Scientist: The target is a universal stress protein from Humibacter.

Target sequence: MTDTTQPAADTTAQTSGPRIVVGVDGSDPSLDALRQAAKYAPLLGASIEAVTTWSYPVSVGPYAMGDGPTFEDLAKETLEHSIADAYGADVPSNLSSLVAFGHPAQVLIERSEGAELLVLGSRGRGGFAGLLLGSVSSECASHAKCPVLIVR

Starting minibinder: MSEEEIAKLLLELFRFLAEGRKKDEDFKEIKKKAKKKAKKVEEAAGDDIDFVLVFPSDKGESKFFFPPN

In silico complex, binder last:
């Protein structure tokens, strides 16, 4: 029943003021993205929205849910640990967290609507040494609805 | 230039690109003006820039600023 309560203004009208979106997957490049966002947010007068995504593995789906933590729970832990690792005691007061179901690039592109800046690491988990754009940052570079800052 | 002046140039560039993306303006003109602003940042900051900035485009190739070394 709660799935029918869309606001009249739709998902894109819920924020006020400038907003920086940061993609977080727990990798060192994503921690650097969090640090860069905190550097620029005060200059822009912006809030920071730290976003981590979760989905079901392709071969598993929801039928494989056991007694352990859900994939959503794991994403919440990843985001919490990443914020702590990036900022230590100095967590920005204007930071909010979003744990969202879906594919990372698709979610980030959707969140970039109405945002001032989307901040990403150059690679996610499993990237090689040297500068390679991961599939998420490459897709956002092509399709985001705001400028993308990719931390090297 | 001072670190504060570099920050102001970056702020101008970020806001300019964000407004351009929202307004669906002529990408040629946006890219041209952004290139001038990015050049000022490069002249002021040089090798201290540790990111790539991207202006995404639905209709053409995205424009990259401060390419990797």
């Amino acid at each position: 029943m709660t799935d029918t309560t869309q606001p009249a203004a739709d998902t894109t009208a819920q924020t006020s003021g400038p907003r920086i979106v940061v993609g977080v997957d727990g990798s060192d490049p994503s921690l650097d993205a969090l640090r860069q966002a905190a550097k620029y947010a005060p200059l822009l007068g912006a809030s920071i929205e730290a976003v981590t995504t979760w989905s079901y593995p392709v071969s598993v789906g929801p039928y494989a849910m056991g007694d352990g933590p859900t994939f959503e729970d794991l994403a919440k832990e990843t985001l919490e640990h990443s914020i702590a690792d990036a900022y230590g005691a100095d967590v920005p007061s204007n930071l909010s967290s979003l744990v969202a179901f879906g594919h990372p690039a698709q979610v980030l592109i959707e969140r970039s609507e109405g945002a001032e800046l989307l901040v990403l690491g150059s690679r996610g988990r499993g990237g090689f040494a040297g500068l390679l754009l991961g599939s998420v940052s490459s897709e956002c570079a092509s399709h985001a609805k705001c400028p993308v800052l990719i931390v090297r | 230039m001072s670190e504060e002046e570099i920050a102001k140039l970056l702020l101008e560039l970020f806001r300019f690109l964000a407004e351009g993306r929202k307004k669906d303006e002529d990408f040629k003109e946006i890219k041209k003006k952004a290139k001038k602003k990015a050049k000022k940042v490069e002249e002021a900051a040089g090798d201290d820039i540790d990111f790539v900035l991207v202006f995404p485009s639905d209709k053409g190739e995205s424009k990259f600023f401060f390419p990797p070394n």

All structures and binding changes here are a computer model's predictions, not measurements.

What does K22R do to the binder?

Colleague: Predicted affinity is essentially unchanged. Neither lysine nor arginine at this position in the first helix keeps a steady hold on the target. Elsewhere, binder Asp50 gains a salt bridge to target Arg152 while binder Asp58 loses one to target Lys145. The starting design remains the parent sequence.

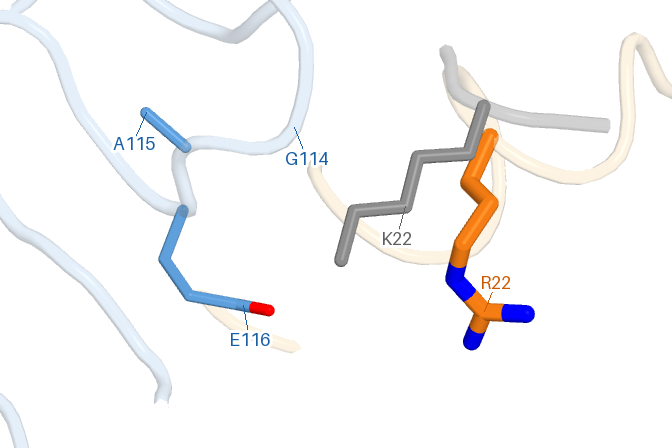
K22R near target Gly114, Ala115 and Glu116, with the old side chain gray, the new one orange and target residues blue. In every panel, a dashed line is a polar contact in that particular model; a bond that most other predictions lack is treated as absent in the text.

Scientist: What about P56K, in the first strand?

Colleague: Predicted affinity falls sharply. Binder Pro56 rests against target Ala144 and Cys146, whereas lysine leaves both and lies against target Ser142. A long, positive side chain may fit poorly beside this target loop, which already carries Lys145.

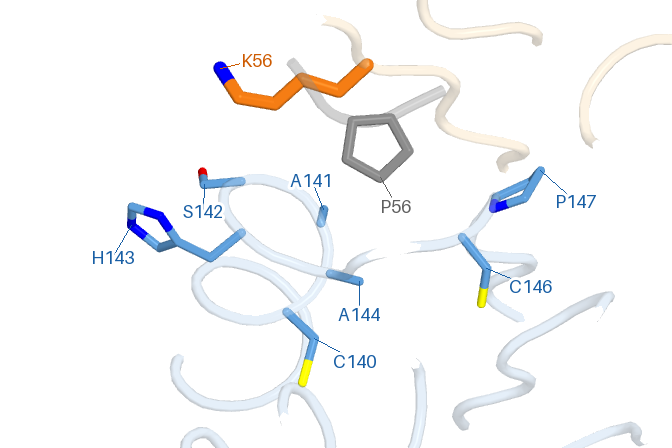
P56K with target Ala141, Ser142, Ala144 and Cys146.

Scientist: And F14G, in the first helix?

Colleague: It is computed to be strongly unfavorable. Binder Phe14 fills a hydrophobic patch formed by target Tyr40, Leu44, Leu117 and Leu149. With glycine, the binder cannot be placed reliably. Losing the ring probably leaves that patch uncovered, and glycine may also loosen the helix.

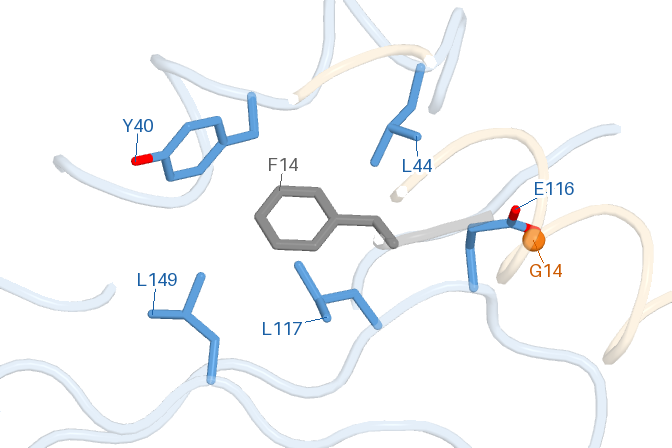
F14G laid onto the parent's pose, with target Tyr40, Leu44, Leu117 and Leu149.

Scientist: How does the loop substitution I49E fare?

Colleague: Predicted affinity drops steeply. Binder Ile49 only grazes target Arg152, yet the mutant has no dependable bound arrangement. So slight a contact does not explain the loss, though the isoleucine might support the binder's own fold.

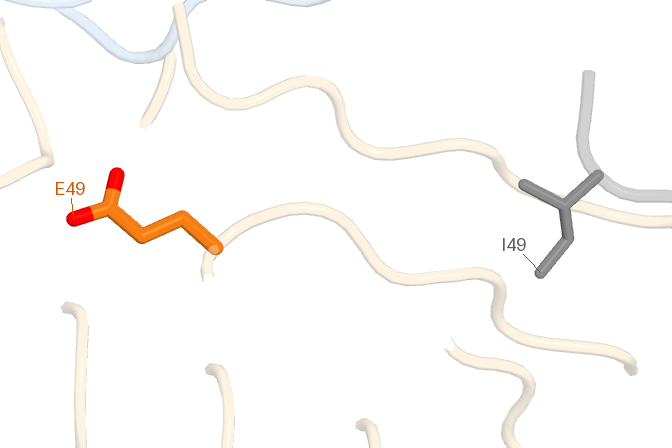
I49E laid onto the parent's pose, with no target residue near enough to draw.

Scientist: What happens with N69F, at the binder's C-terminus?

Colleague: There is a large fall in predicted affinity. Binder Asn69 just brushes target Arg152, and with phenylalanine the binder's position on the target becomes uncertain. The contacts offer no clear reason.

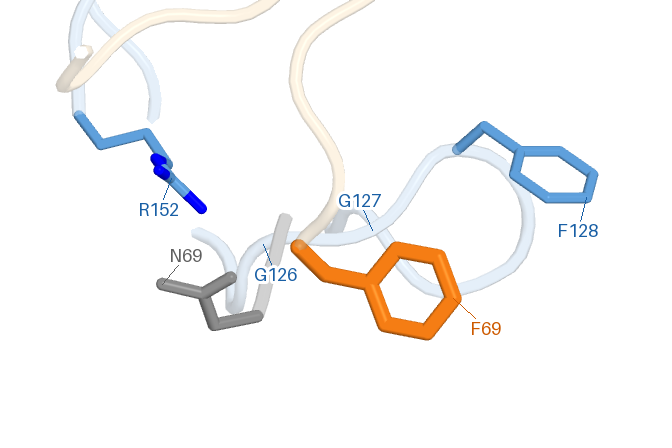
N69F with target Gly126, Gly127, Phe128 and Arg152.

Scientist: And S62A, in the second strand?

Colleague: Predicted affinity rises, and this mutant becomes the parent sequence. Binder Ser62 hydrogen-bonds to the backbone of target Ala141, while alanine makes no lasting target contact. Binder Pro56 now reaches Ala141, and binder Asp50 trades a hydrogen bond with target Gln36 for a salt bridge to target Arg152. That bridge also appears with K22R, so it is unlikely to be the whole explanation. Perhaps the serine's bond does not repay the cost of taking its hydroxyl out of water.

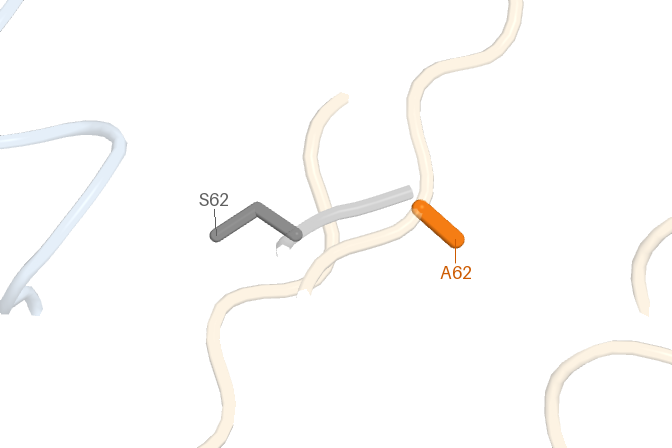
S62A, with the old binder laid onto the new pose and no target residue near enough to draw.

Scientist: With Ala62 in the binder, what does E61Y do?

Colleague: Predicted affinity holds level, so the substitution is not kept. Binder Glu61, in the second strand, has no stable partner on the target. Tyrosine only skims target Ala141 and Ser142, apparently too lightly to matter.

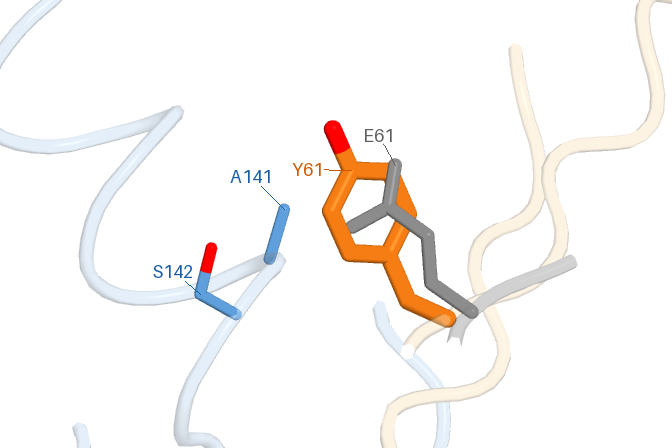
E61Y with target Ala141 and Ser142.

Scientist: How about V54I, in the first strand?

Colleague: It is computed to be neutral. Both residues sit against target Ala141 and form a backbone hydrogen bond with target Val148. Valine and isoleucine are both beta-branched and suit a strand, which may be why they serve equally well.

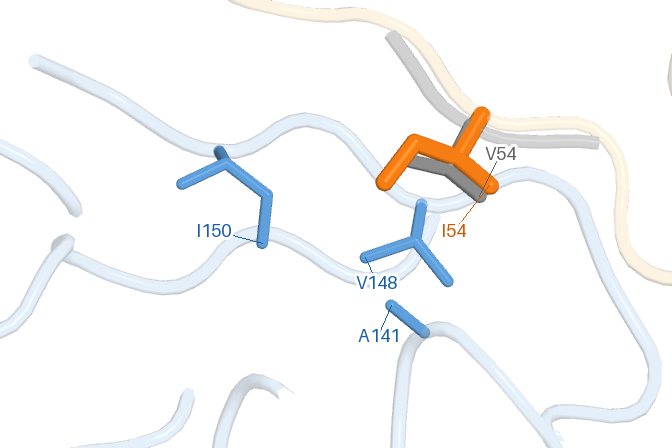
V54I with target Ala141, Val148 and Ile150.

Scientist: What comes of P67V, in the binder's tail?

Colleague: Predicted affinity falls a long way. Binder Pro67 makes a hydrogen bond through its backbone to target Arg152, whereas the valine mutant settles into no trustworthy position. Proline's rigidity may help hold the tail in a useful shape.

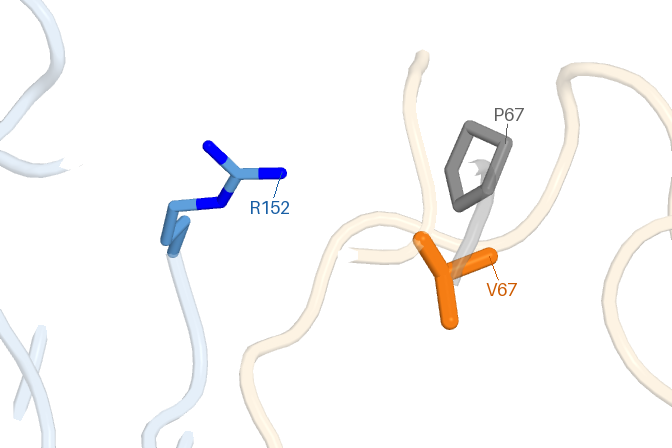
P67V with target Arg152.

Scientist: And F51W, in the first strand?

Colleague: That is computed to be highly unfavorable. Like phenylalanine, tryptophan touches target Leu149, and it adds a hydrogen bond to target Tyr40. However, binder Ala18 loses target Glu116 and Pro147, and binder Arg21 loses target Cys146. The larger ring may wedge that part of the helix away, costing more than the new bond returns.

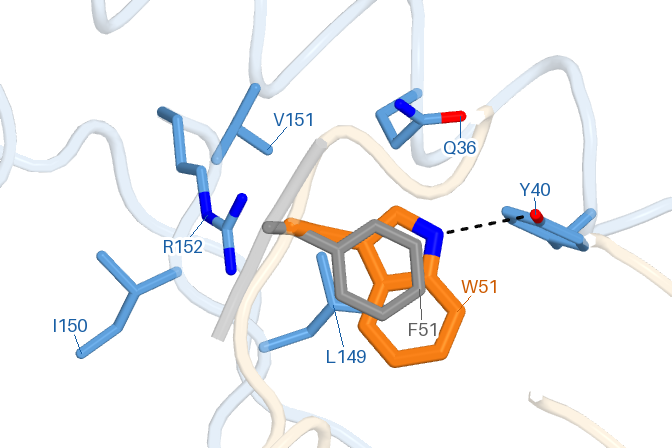
F51W with target Gln36, Tyr40, Leu149 and Val151.

Scientist: What does F14Y do?

Colleague: Predicted affinity falls heavily. The binder shifts, and Tyr14 lies against target Pro147 instead of the patch of target Tyr40, Leu44, Leu117 and Leu149. Binder Leu11 also loses target Leu43. A hydroxyl is costly to bury among nonpolar groups, which could drive the move.

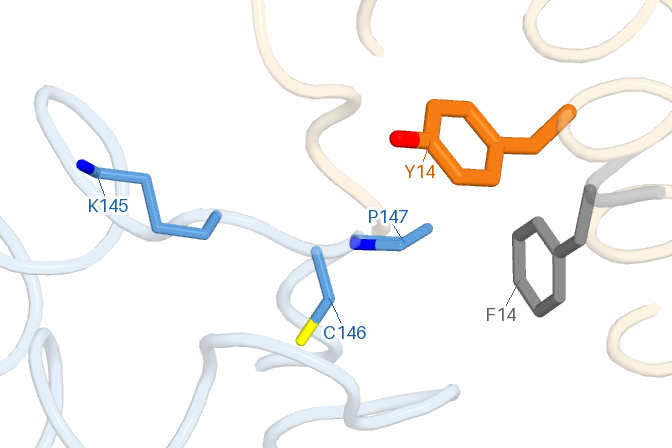
F14Y, with the old binder laid onto the new pose, beside target Lys145, Cys146 and Pro147.

Scientist: What about L11A, a helical turn earlier?

Colleague: It is computed to be favorable, and it joins S62A in the parent sequence. Alanine still touches target Leu43 and Leu44, as leucine does. Binder Glu3 gains a salt bridge to target Lys39, while binder Ala7 and Lys8 meet target Tyr40 and Leu43, respectively. The smaller side chain probably lets the binder's helix settle more closely along the target's, although binder Arg21 and Pro56 give up some contacts.

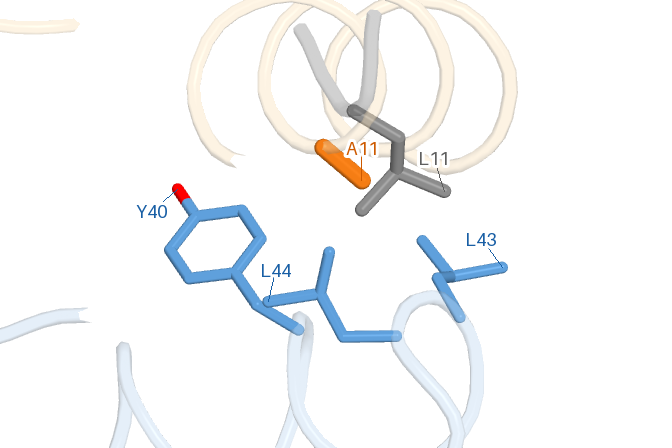
L11A with target Tyr40, Leu43 and Leu44.

Scientist: And L17A, in the same helix?

Colleague: Predicted affinity falls. Either residue contacts target Pro147, but alanine presumably covers less of the proline ring, and no new contacts appear elsewhere to compensate.

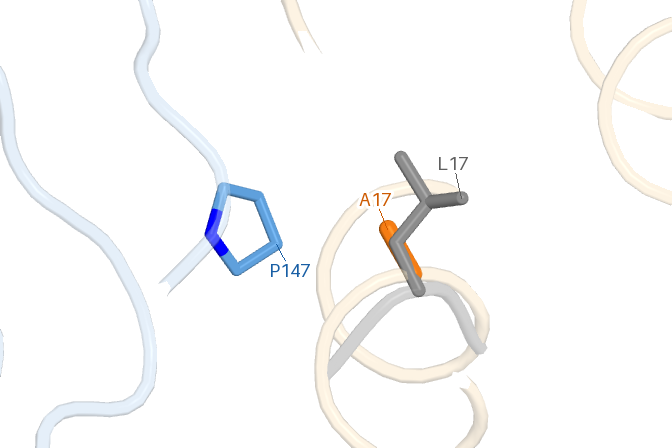
L17A with target Pro147.

Scientist: How does D50M fare, in the loop before the first strand?

Colleague: The computed effect is severely unfavorable. Binder Asp50 holds target Arg152 through a salt bridge, packing and a backbone hydrogen bond. Methionine instead nestles against target Leu132, Leu133 and Ile150, and bonds to the Ile150 backbone. The strand pairing slips, so binder Val52 now pairs with target Val148, and binder Phe14 loses target Tyr40. The aspartate's charge pairing seems to help keep the strand in register.

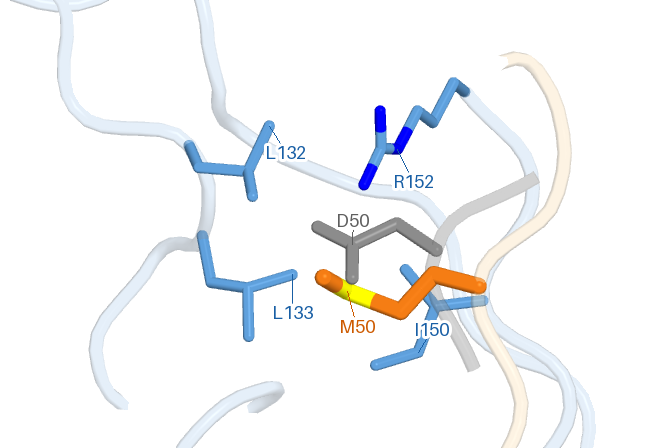
D50M, with the old binder laid onto the new pose, beside target Leu132, Leu133, Ile150 and Arg152.

Scientist: What happens with A18D, in the first helix?

Colleague: Predicted affinity hardly moves, and the parent sequence stays. Binder Ala18 touches target Glu116 and Pro147, whereas aspartate keeps only Glu116, bringing like charges together. Water may soften that repulsion, or the regained contact between binder Arg21 and target Cys146 may offset it.

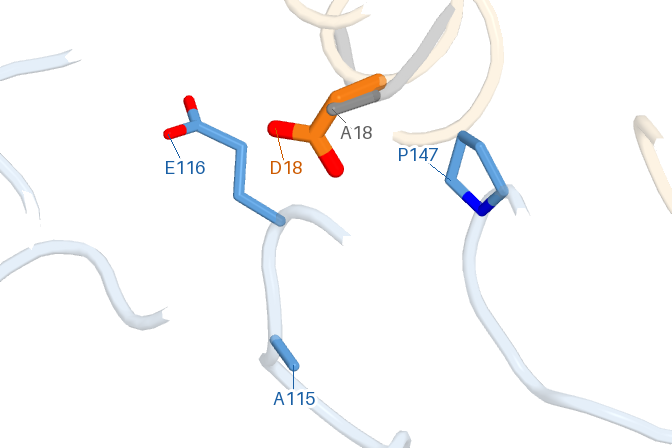
A18D with target Ala115, Glu116 and Pro147.

Scientist: What does F14Y do now that the parent sequence carries L11A?

Colleague: Predicted affinity falls again, though less steeply. Tyrosine keeps target Leu117, hydrogen-bonds to target Glu116 and touches target Pro147, but gives up target Tyr40 and Leu149. In both backgrounds, the hydroxyl appears to steer the ring away from hydrophobic contacts that phenylalanine makes.

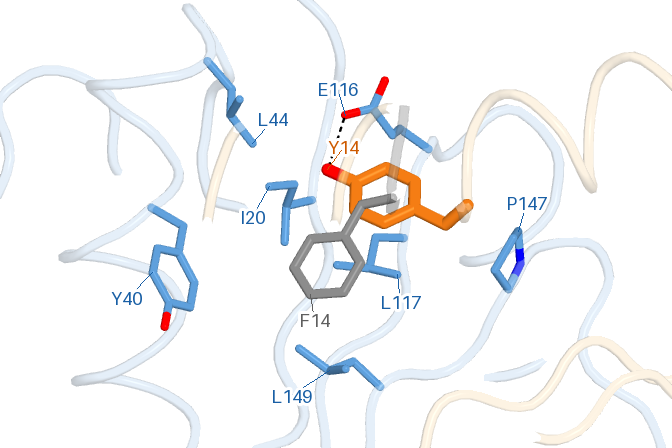
F14Y with target Tyr40, Glu116, Leu117, Pro147 and Leu149.

Scientist: And P56N?

Colleague: There is no appreciable change in predicted affinity, so proline stays. Asparagine exchanges the packing against target Ala144 and Cys146 for a hydrogen bond to the backbone of target Ala141. Proline is thus dispensable here, which suggests that lysine's length or charge is the trouble in P56K, although that mutant has a different parent.

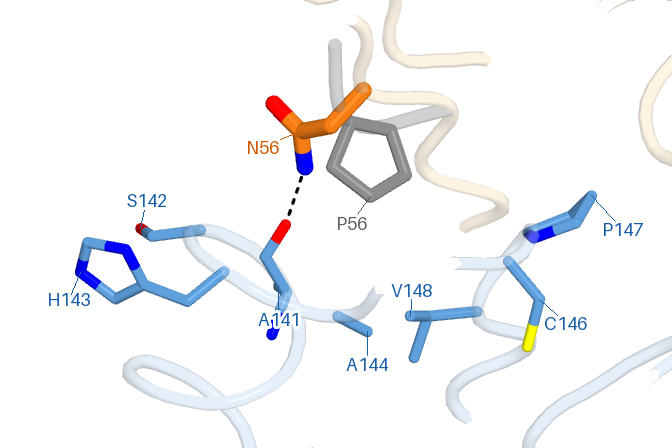
P56N with target Ala141, Ser142, Ala144 and Cys146.

Scientist: How about A18M?

Colleague: Predicted affinity is about the same, and the substitution is not carried forward. Methionine retains alanine's contacts with target Glu116 and Pro147 and adds target Cys146, while binder Arg21 stops leaning on target Lys145. Since small, acidic and long nonpolar residues fare alike, this position probably lies at a tolerant rim of the interface.

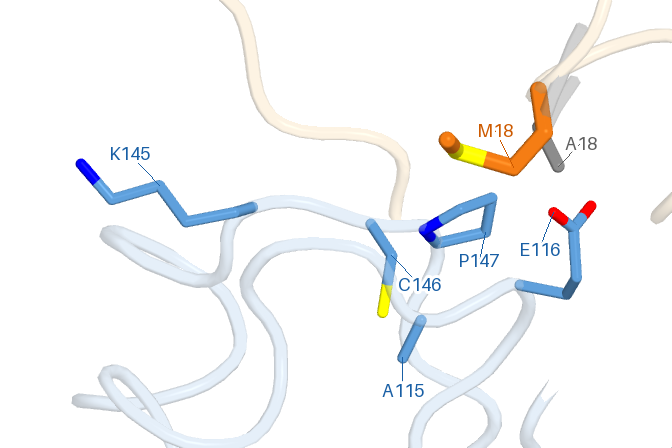
A18M with target Glu116, Lys145, Cys146 and Pro147.

Scientist: What does F65L do, in the second strand?

Colleague: It is computed to be unfavorable. Binder Phe65 makes only glancing contact with target Arg152, and leucine has no persistent contact. Elsewhere, binder Asp50 loses its backbone bond to Arg152, and binder Glu3 and Ala7 lose target Lys39 and Tyr40. The ring may act indirectly, bracing the binder's helix and strands.

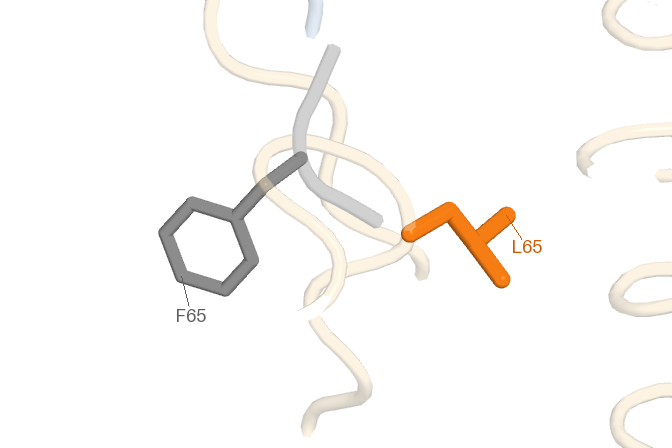
F65L, with the old binder laid onto the new pose and no target residue near enough to draw.

Scientist: Which design is best overall?

Colleague: The L11A/S62A mutant. Its predicted affinity is far above the starting design's, and its interface is modelled with confidence.

Final sequence: MSEEEIAKLLAELFRFLAEGRKKDEDFKEIKKKAKKKAKKVEEAAGDDIDFVLVFPSDKGEAKFFFPPN

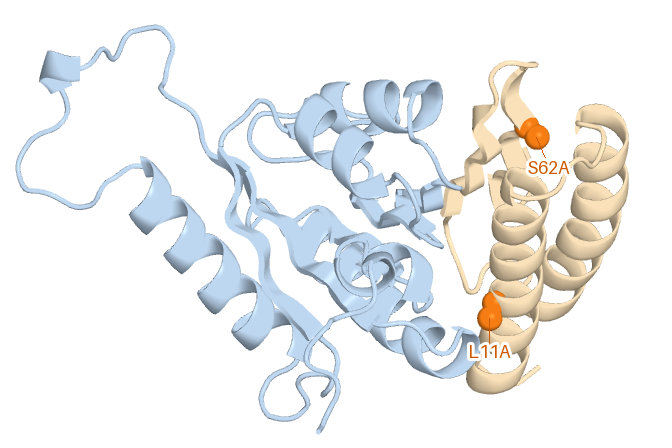
The final complex, with the target pale blue, the binder pale orange and the L11A/S62A side chains as orange spheres.

Scientist: So what does this target want from a binder?

Colleague: The predictions favor a helix covering the target's hydrophobic patch, next to a strand paired with the target's last strand. On the binder's helix, they favor phenylalanine at 14 against target Tyr40, Leu117 and Leu149, leucine at 17 over target Pro147, and a small alanine at 11 facing target Leu43 and Leu44.

Along the pairing, binder Val52 and Val54 bond to the backbones of target Ile150 and Val148. The predictions favor binder Asp50 opposite target Arg152 and binder Phe51 against target Leu149. In the binder's second strand, they prefer alanine to serine at 62. Binder positions 18, 22, 54 and 61 tolerate the substitutions tried.

They disfavor glycine or tyrosine at 14, alanine at 17, methionine at 50, tryptophan at 51 and lysine at 56, and an added hydrogen bond need not make up for lost packing. They also favor keeping binder Ile49, Phe65, Pro67 and Asn69, where the substitutions lower predicted affinity despite little direct contact with the target.